Scientist: The binder covers a mostly helical surface of a ribosome-associated protein from Desulfuromonas thiophila.

The target is MRFADDSIQSKSGRKRAAQAIEALALQLVTVPAAWLQKADFSPELRQALTQARALDAHGARKRQIKYLAGLLREDPRQQEQARQLLAGQEQQHQHQAAHFHRLERLRERLCAGEAERAAVLAELTGQVSMSGLAELEQLARGCSGPVDKASYRQLFRLLHQLLAEDSRGQ

The starting minibinder is SSDELDKEYEEMSKENKELAKILDDLQKSLEDLEDEDDDGFDDEFVKNYKQIIKKIKEYLYFTEKIFLIYLDD

Backbone model:
């Protein structure tokens, strides 16, 4: 019992905990407004965030961030909501990047010759309608690769449309 | 479905505009933060500012590639 709780309560552990809450407050101040609307923050915390974002002077902003950290320190529920919000934003940014790279690789493979194109179209069966697959095939046959910028962009746009419109609606 | 892509794109464009403003503010603030005398917290704030700046730059660069593909004809 002696090490875990004492370590957290030590002078060094209390400093790290305070710094972590201040980092959380700073991160919240730098999050776009649309993301902040997703959390259930108290009116006091929302007002403090709005004030911190409006301040131009470095010293005043730093003091406001310390005030925000104080509000968060006293309310573990809002601390957890802040952590979940920031994790969600990072996760969505990572998901968007992975999806973009997948589309880039699919486009490259669609233009890499008939055998590779057929393989991609077979992989997409069940994810994309038969009419969508036919449209992809026709556009890919007309694309000589990245030097044909217009066709290459159109192929990406079609992939994005066919694979992006999916998961929440039909 | 073209309407849904336009909407998704508009939402991403709005976020990018706000992130660009945040990036500009952070870069200005970083210069001022390096003059503070509060050693422990000021070093951690500088670290946190630099990490946020890096993440925003990476995301803006990445979405710029998407914008070039989607809008530029």
């Amino acid at each position: 019992m002696r090490f875990a709780d004492d370590s957290i309560q030590s002078k060094s552990g209390r400093k790290r905990a305070a710094q972590a809450i201040e980092a959380l407050a700073l991160q919240l101040v730098t999050v776009p407004a649309a993301w902040l609307q997703k959390a259930d923050f108290s009116p006091e915390l929302r007002q403090a965030l709005t004030q911190a974002r409006a301040l131009d002077a470095h010293g005043a902003r730093k003091r406001q961030i310390k005030y925000l950290a104080g509000l968060l320190r006293e309310d573990p529920r809002q601390q957890e909501q802040a952590r979940q919000l920031l994790a969600g934003q990072e996760q969505q940014h990572q998901h968007q990047a992975a999806h973009f790279h997948r589309l880039e690789r699919l486009r490259e493979r669609l233009c890499a010759g008939e055998a590779e194109r057929a393989a991609v179209l077979a992989e997409l069966t069940g994810q994309v309608s038969m009419s969508g697959l036919a449209e992809l095939e026709q556009l890919a046959r007309g694309c000589s690769g990245p030097v044909d910028k217009a066709s290459y962009r159109q192929l990406f746009r079609l992939l994005h449309q066919l694979l992006a419109e999916d998961s929440r609606g039909q | 479905s073209s309407d849904e892509l336009d909407k998704e794109y508009e939402e991403m464009s709005k976020e990018n505009k706000e992130l660009a403003k945040i990036l500009d503010d952070l870069q200005k603030s970083l210069e001022d933060l390096e003059d503070e005398d509060d050693d422990g917290f000021d070093d951690e704030f500088v670290k946190n500012y630099k990490q946020i700046i890096k993440k925003i730059k990476e995301y803006l660069y990445f979405t710029e590639k998407i914008f070039l593909i989607y809008l530029d004809d």

How do they meet?

Colleague: The binder's first helix crosses target Pro32, Thr30 and His58, while its second runs from Gln19 past Leu26 to Phe100 and Arg157. Every structure and outcome here is computed, not measured.

Scientist: Is a candidate changing aspartate 42 to glutamate and tyrosine 59 to asparagine worth synthesizing for tighter binding?

Colleague: No, predicted binding is far worse. Binder Asp42 only grazes target Lys62, whereas Tyr59 rests on target His93 and hydrogen-bonds to Gln96. Losing that ring may be the larger cost, but no reliable complex emerges to show it.

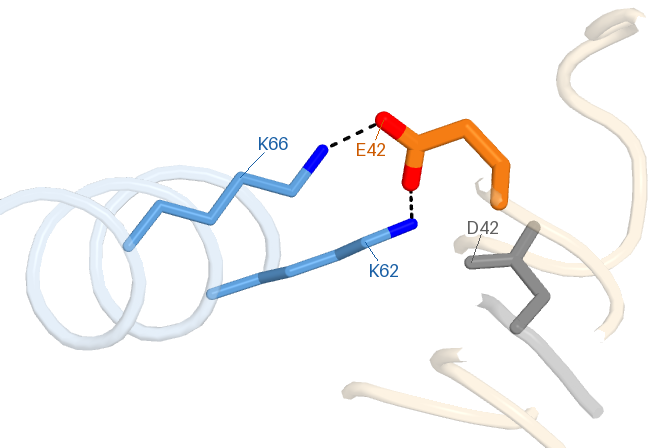
Aspartate 42 to glutamate near target Lys62 and Lys66, with the old side chain gray, the new orange and target residues blue. Only one of the repeated predictions is pictured each time, with dashes for its possible hydrogen bonds; the text follows the consensus of the predictions, so the two can differ.

Scientist: Is serine 29 to aspartate with isoleucine 69 to alanine worse than the start?

Colleague: No, it is predicted to bind better and becomes the current lead. Where serine hardly reaches, binder Asp29 meets target His58 and forms a salt bridge with Arg61. Binder Ala69 gives up target Phe100 and Arg153 but keeps Phe156 and a backbone hydrogen bond to Arg157. The charge pairing plausibly helps, though either substitution could be responsible.

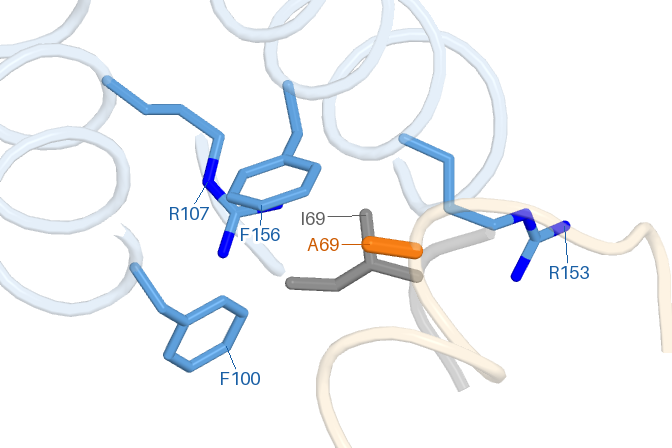
Isoleucine 69 to alanine beside target Phe100, Arg153 and Phe156.

Scientist: How do glutamate 8 to proline, isoleucine 66 to phenylalanine and aspartate 72 to glutamate change affinity?

Colleague: Predicted affinity stays about level, so the lead stands. Binder Phe66 reaches beyond target Phe100 to Phe156 and His160, but Glu72 loses the salt bridge to target Arg153. Binder Pro8 drops a faint contact and may strain its helix. Gains and losses could be cancelling.

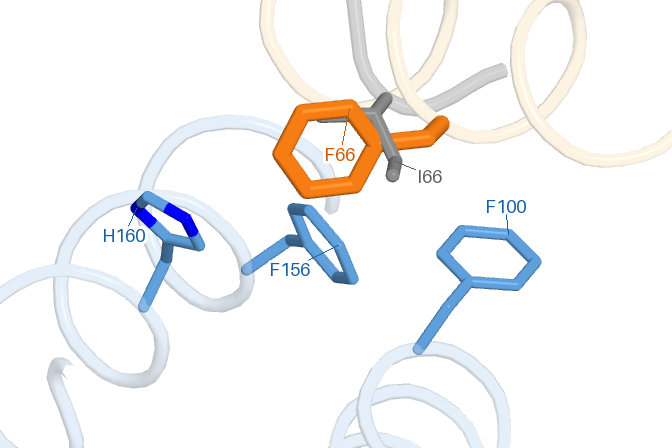
Isoleucine 66 to phenylalanine among target Phe100, Phe156 and His160.

Scientist: Do tyrosine 9 to serine and aspartate 29 to tryptophan make a stronger binder?

Colleague: No, a weaker one in the model. Binder Ser9 loses tyrosine's packing and hydrogen bond with target His160. Binder Trp29 still lies against target His58 and Arg61, but a neutral ring cannot form the salt bridge.

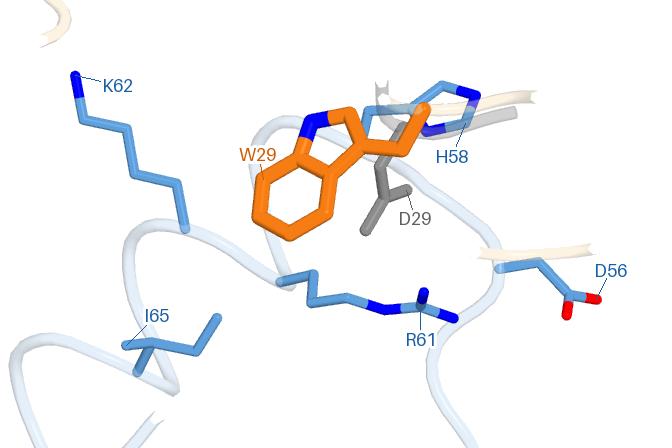
Aspartate 29 to tryptophan near target His58 and Arg61.

Scientist: Is glutamate 44 to valine with leucine 71 to glutamine worth making?

Colleague: Probably not, as predicted binding looks unchanged. Binder Val44 touches target Gln19 just as glutamate does, suggesting that this contact needs no charge. Binder position 71 merely brushes a target arginine either way.

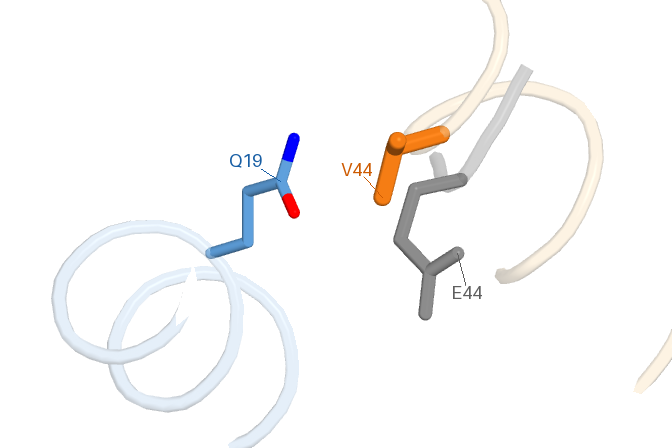
Glutamate 44 to valine beside target Gln19.

Scientist: Is the candidate with aspartate 25 to asparagine and isoleucine 52 to alanine worse than the current lead?

Colleague: No, they are computed to be comparable, and the lead stays. The smaller binder Ala52 keeps target Leu26 but loses Gln27 and Thr30. Meanwhile binder Ile56 picks up target Thr30 and Asn25 settles against target Arg61, which may compensate.

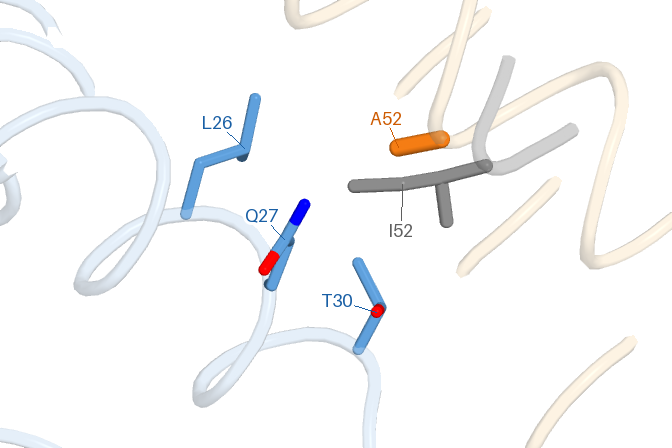
Isoleucine 52 to alanine facing target Leu26, Gln27 and Thr30.

Scientist: What do phenylalanine 41 to methionine and glutamate 44 to glutamine do to affinity?

Colleague: They are expected to leave it unchanged. Neither residue at binder loop position 41 holds a steady target contact, and binder Gln44 preserves the contact with target Gln19.

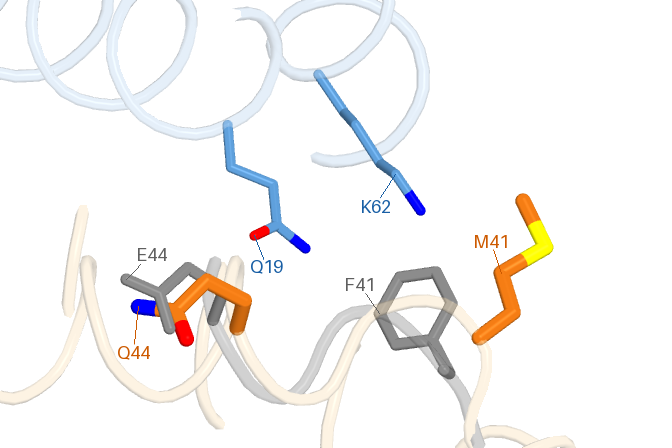
Phenylalanine 41 to methionine and glutamate 44 to glutamine, with target Gln19 and Lys62.

Scientist: Is binding stronger with aspartate 29 to glutamate, glutamate 36 to aspartate and alanine 69 to isoleucine?

Colleague: No, it is predicted to be far weaker. Binder Glu29 keeps its charge yet loses the bridge to target Arg61, and the shorter Asp36 lets go of target His58. Binder Ile69 adds packing on target Arg157, but the binder shifts, breaking contacts with target Thr30, Pro32 and Ala33. Side-chain length may matter as much as charge.

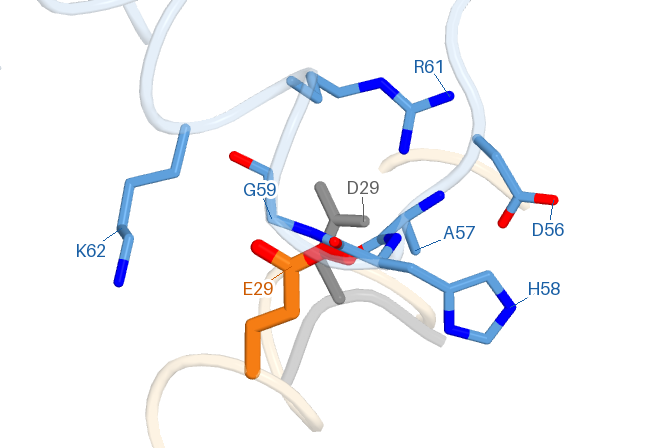
Aspartate 29 to glutamate near target Ala57, His58, Arg61 and Lys62.

Scientist: Is glutamate 15 to serine with isoleucine 66 to methionine worth synthesizing?

Colleague: Likely yes: predicted binding improves, making this the current lead. Binder Ser15 stays on target Pro32, though the hydrogen bond to His93 goes. Binder Met66 spans target Gln96 as well as Phe100, and Ala69 now reaches target Phe100 too. Flexible methionine may fit this patch more closely, but the substitutions cannot be separated.

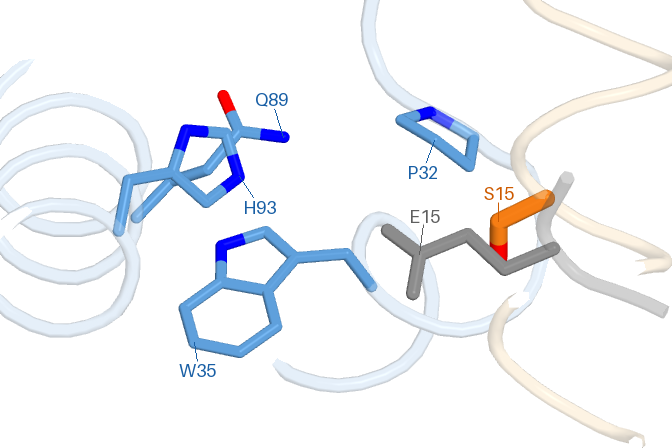
Glutamate 15 to serine near target Pro32, Trp35 and His93.

Scientist: Does serine 2 to glutamine with aspartate 29 to histidine fall behind the current lead?

Colleague: Yes, far behind in predicted binding. Binder Gln2 gains a hydrogen bond to target Gln161, but His29 touches target His58 and Arg61 without the salt bridge. As with tryptophan, contact alone seems a poor replacement for charge pairing.

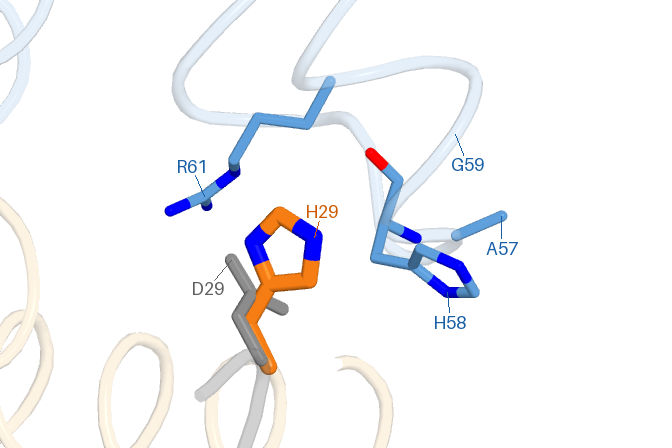
Aspartate 29 to histidine beside target His58 and Arg61.

Scientist: How does affinity respond to aspartate 29 to alanine, methionine 66 to isoleucine and alanine 69 to isoleucine?

Colleague: Predicted affinity drops sharply. Alanine removes the binder's acidic partner for target Arg61, and branched side chains return opposite target Phe100. With no dependable complex modelled, the new contacts are unknown.

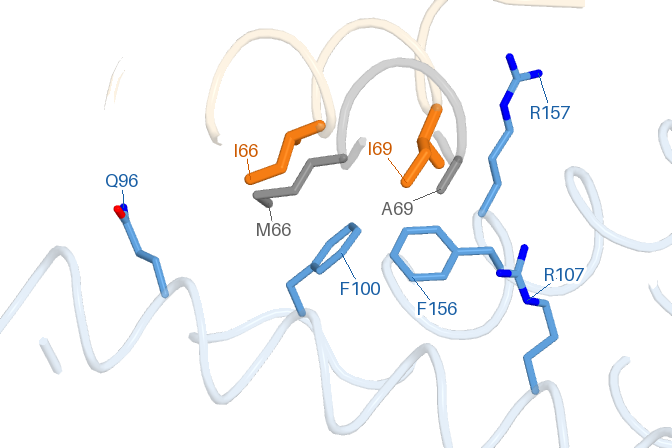
Methionine 66 to isoleucine and alanine 69 to isoleucine near target Gln96, Phe100 and Phe156.

Scientist: Do leucine 19 to alanine and phenylalanine 45 to leucine strengthen binding?

Colleague: No, modelled binding is much weaker. Binder Ala19 no longer reaches target Pro32, and Leu45 keeps target Lys62 but loses Ile65. Several binder contacts with target His58 also vanish. Both substitutions shrink hydrophobic side chains, perhaps loosening the fit.

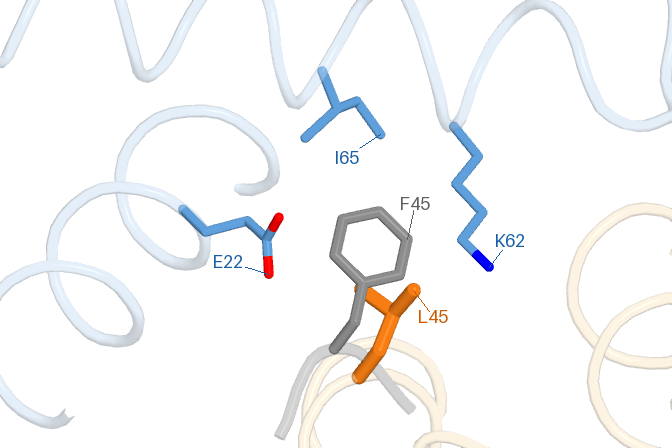
Phenylalanine 45 to leucine near target Glu22, Lys62 and Ile65.

Scientist: Would lysine 28 to glycine with aspartate 72 to glycine be worth making?

Colleague: Probably not; computed binding is about the same. Binder position 28 has no steady target contact before or after. Binder Gly72 forfeits the salt bridge to target Arg153, so that pairing appears dispensable.

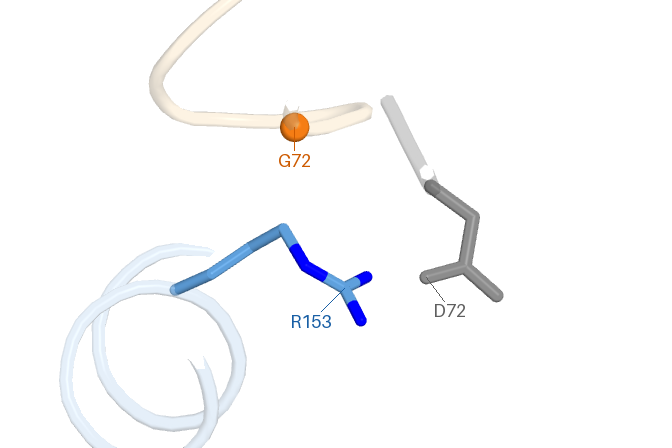
Aspartate 72 to glycine near target Arg153, with the old binder overlaid on the new pose.

Scientist: Is a candidate with isoleucine 22 to glutamine, glutamate 36 to histidine and asparagine 48 to isoleucine worse than the current lead?

Colleague: Yes, far worse by prediction. Binder Gln22 stays on target Thr30 and adds hydrogen bonds to Arg61 and the Arg53 backbone, while binder Ile48 keeps target Ala23. However, binder His36, Asp32 and Leu33 lose contacts with target His58. The new bonds may not repay that loss or the cost of stripping water from glutamine.

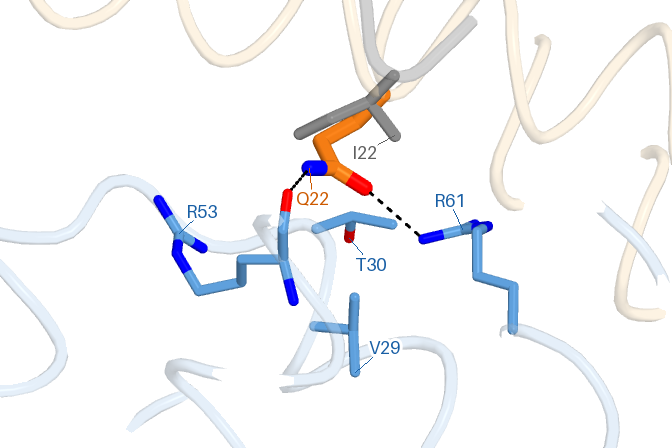
Isoleucine 22 to glutamine among target Thr30, Arg53 and Arg61.

Scientist: How do leucine 33 to asparagine, glutamate 44 to threonine and methionine 66 to tyrosine affect affinity?

Colleague: They lower it in the model. Binder Asn33 only skims target His58, and Thr44 adds a hydrogen bond to target Gln19. Binder Tyr66 keeps target Phe100 and trades Gln96 for Phe156 and His160. Giving up methionine's fit may hurt, but the contacts single out no cause.

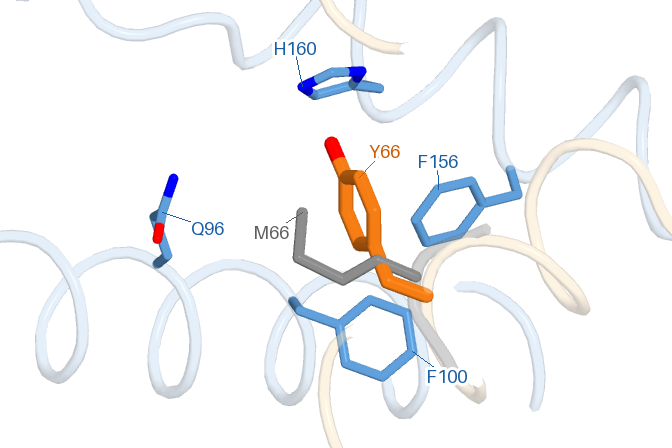
Methionine 66 to tyrosine among target Gln96, Phe100, Phe156 and His160.

Scientist: Do leucine 33 to histidine, leucine 71 to methionine and aspartate 73 to glutamate give a stronger binder?

Colleague: Yes, it is predicted to be stronger and takes the lead. Yet each substituted position loosens its contact: binder His33 with target His58, and binder Met71 and Glu73 with target Arg153. Binder loop residues Asp39 and Phe41 now engage target His58, which might help, although Phe41 also does so in the weaker Asn33 candidate.

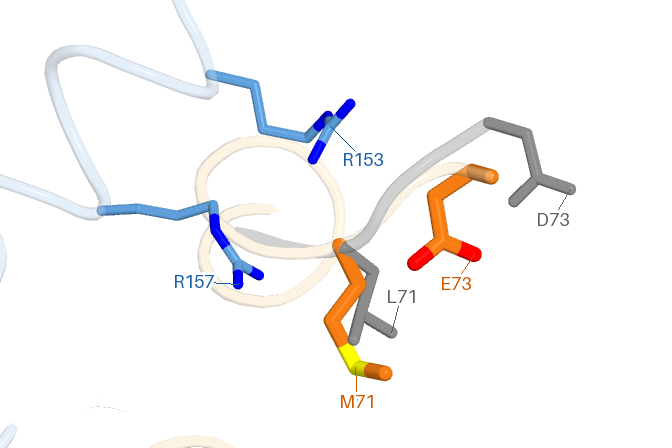
Leucine 71 to methionine and aspartate 73 to glutamate near target Arg153 and Arg157.

Scientist: Which design comes out best overall?

Colleague: That last candidate, with a confidently modelled interface and far better predicted binding than the start. It carries binder Ser15, Asp29, His33, Met66, Ala69, Met71 and Glu73.

Its sequence is SSDELDKEYEEMSKSNKELAKILDDLQKDLEDHEDEDDDGFDDEFVKNYKQIIKKIKEYLYFTEKMFLAYMDE

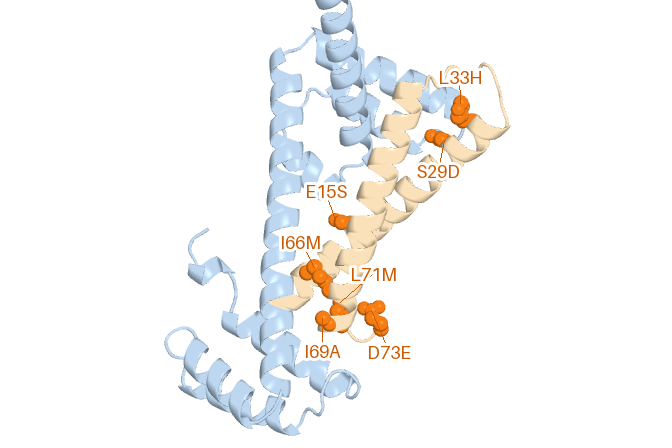
The final complex, with the target pale blue, the binder pale orange and side chains that differ from the start as orange spheres.

Scientist: So what does this target want from a binder?

Colleague: The predictions favor aspartate at binder position 29, against target His58 and Arg61. Every candidate replacing it fares worse, though always alongside other substitutions. Around target Phe100, they favor aromatic Phe62, flexible Met66 and small Ala69 on the binder.

They also favor keeping hydrophobic binder Leu19 on target Pro32, Ile22 on Thr30 and Phe45 on Ile65, along with binder Tyr9 on target His160 and Tyr59 on His93 and Gln96. Binder positions 28, 44 and 72 look tolerant. The changes to avoid are lengthening or neutralizing binder Asp29, shrinking those hydrophobic and aromatic anchors, and adding hydrogen bonds at the expense of the hold on target His58.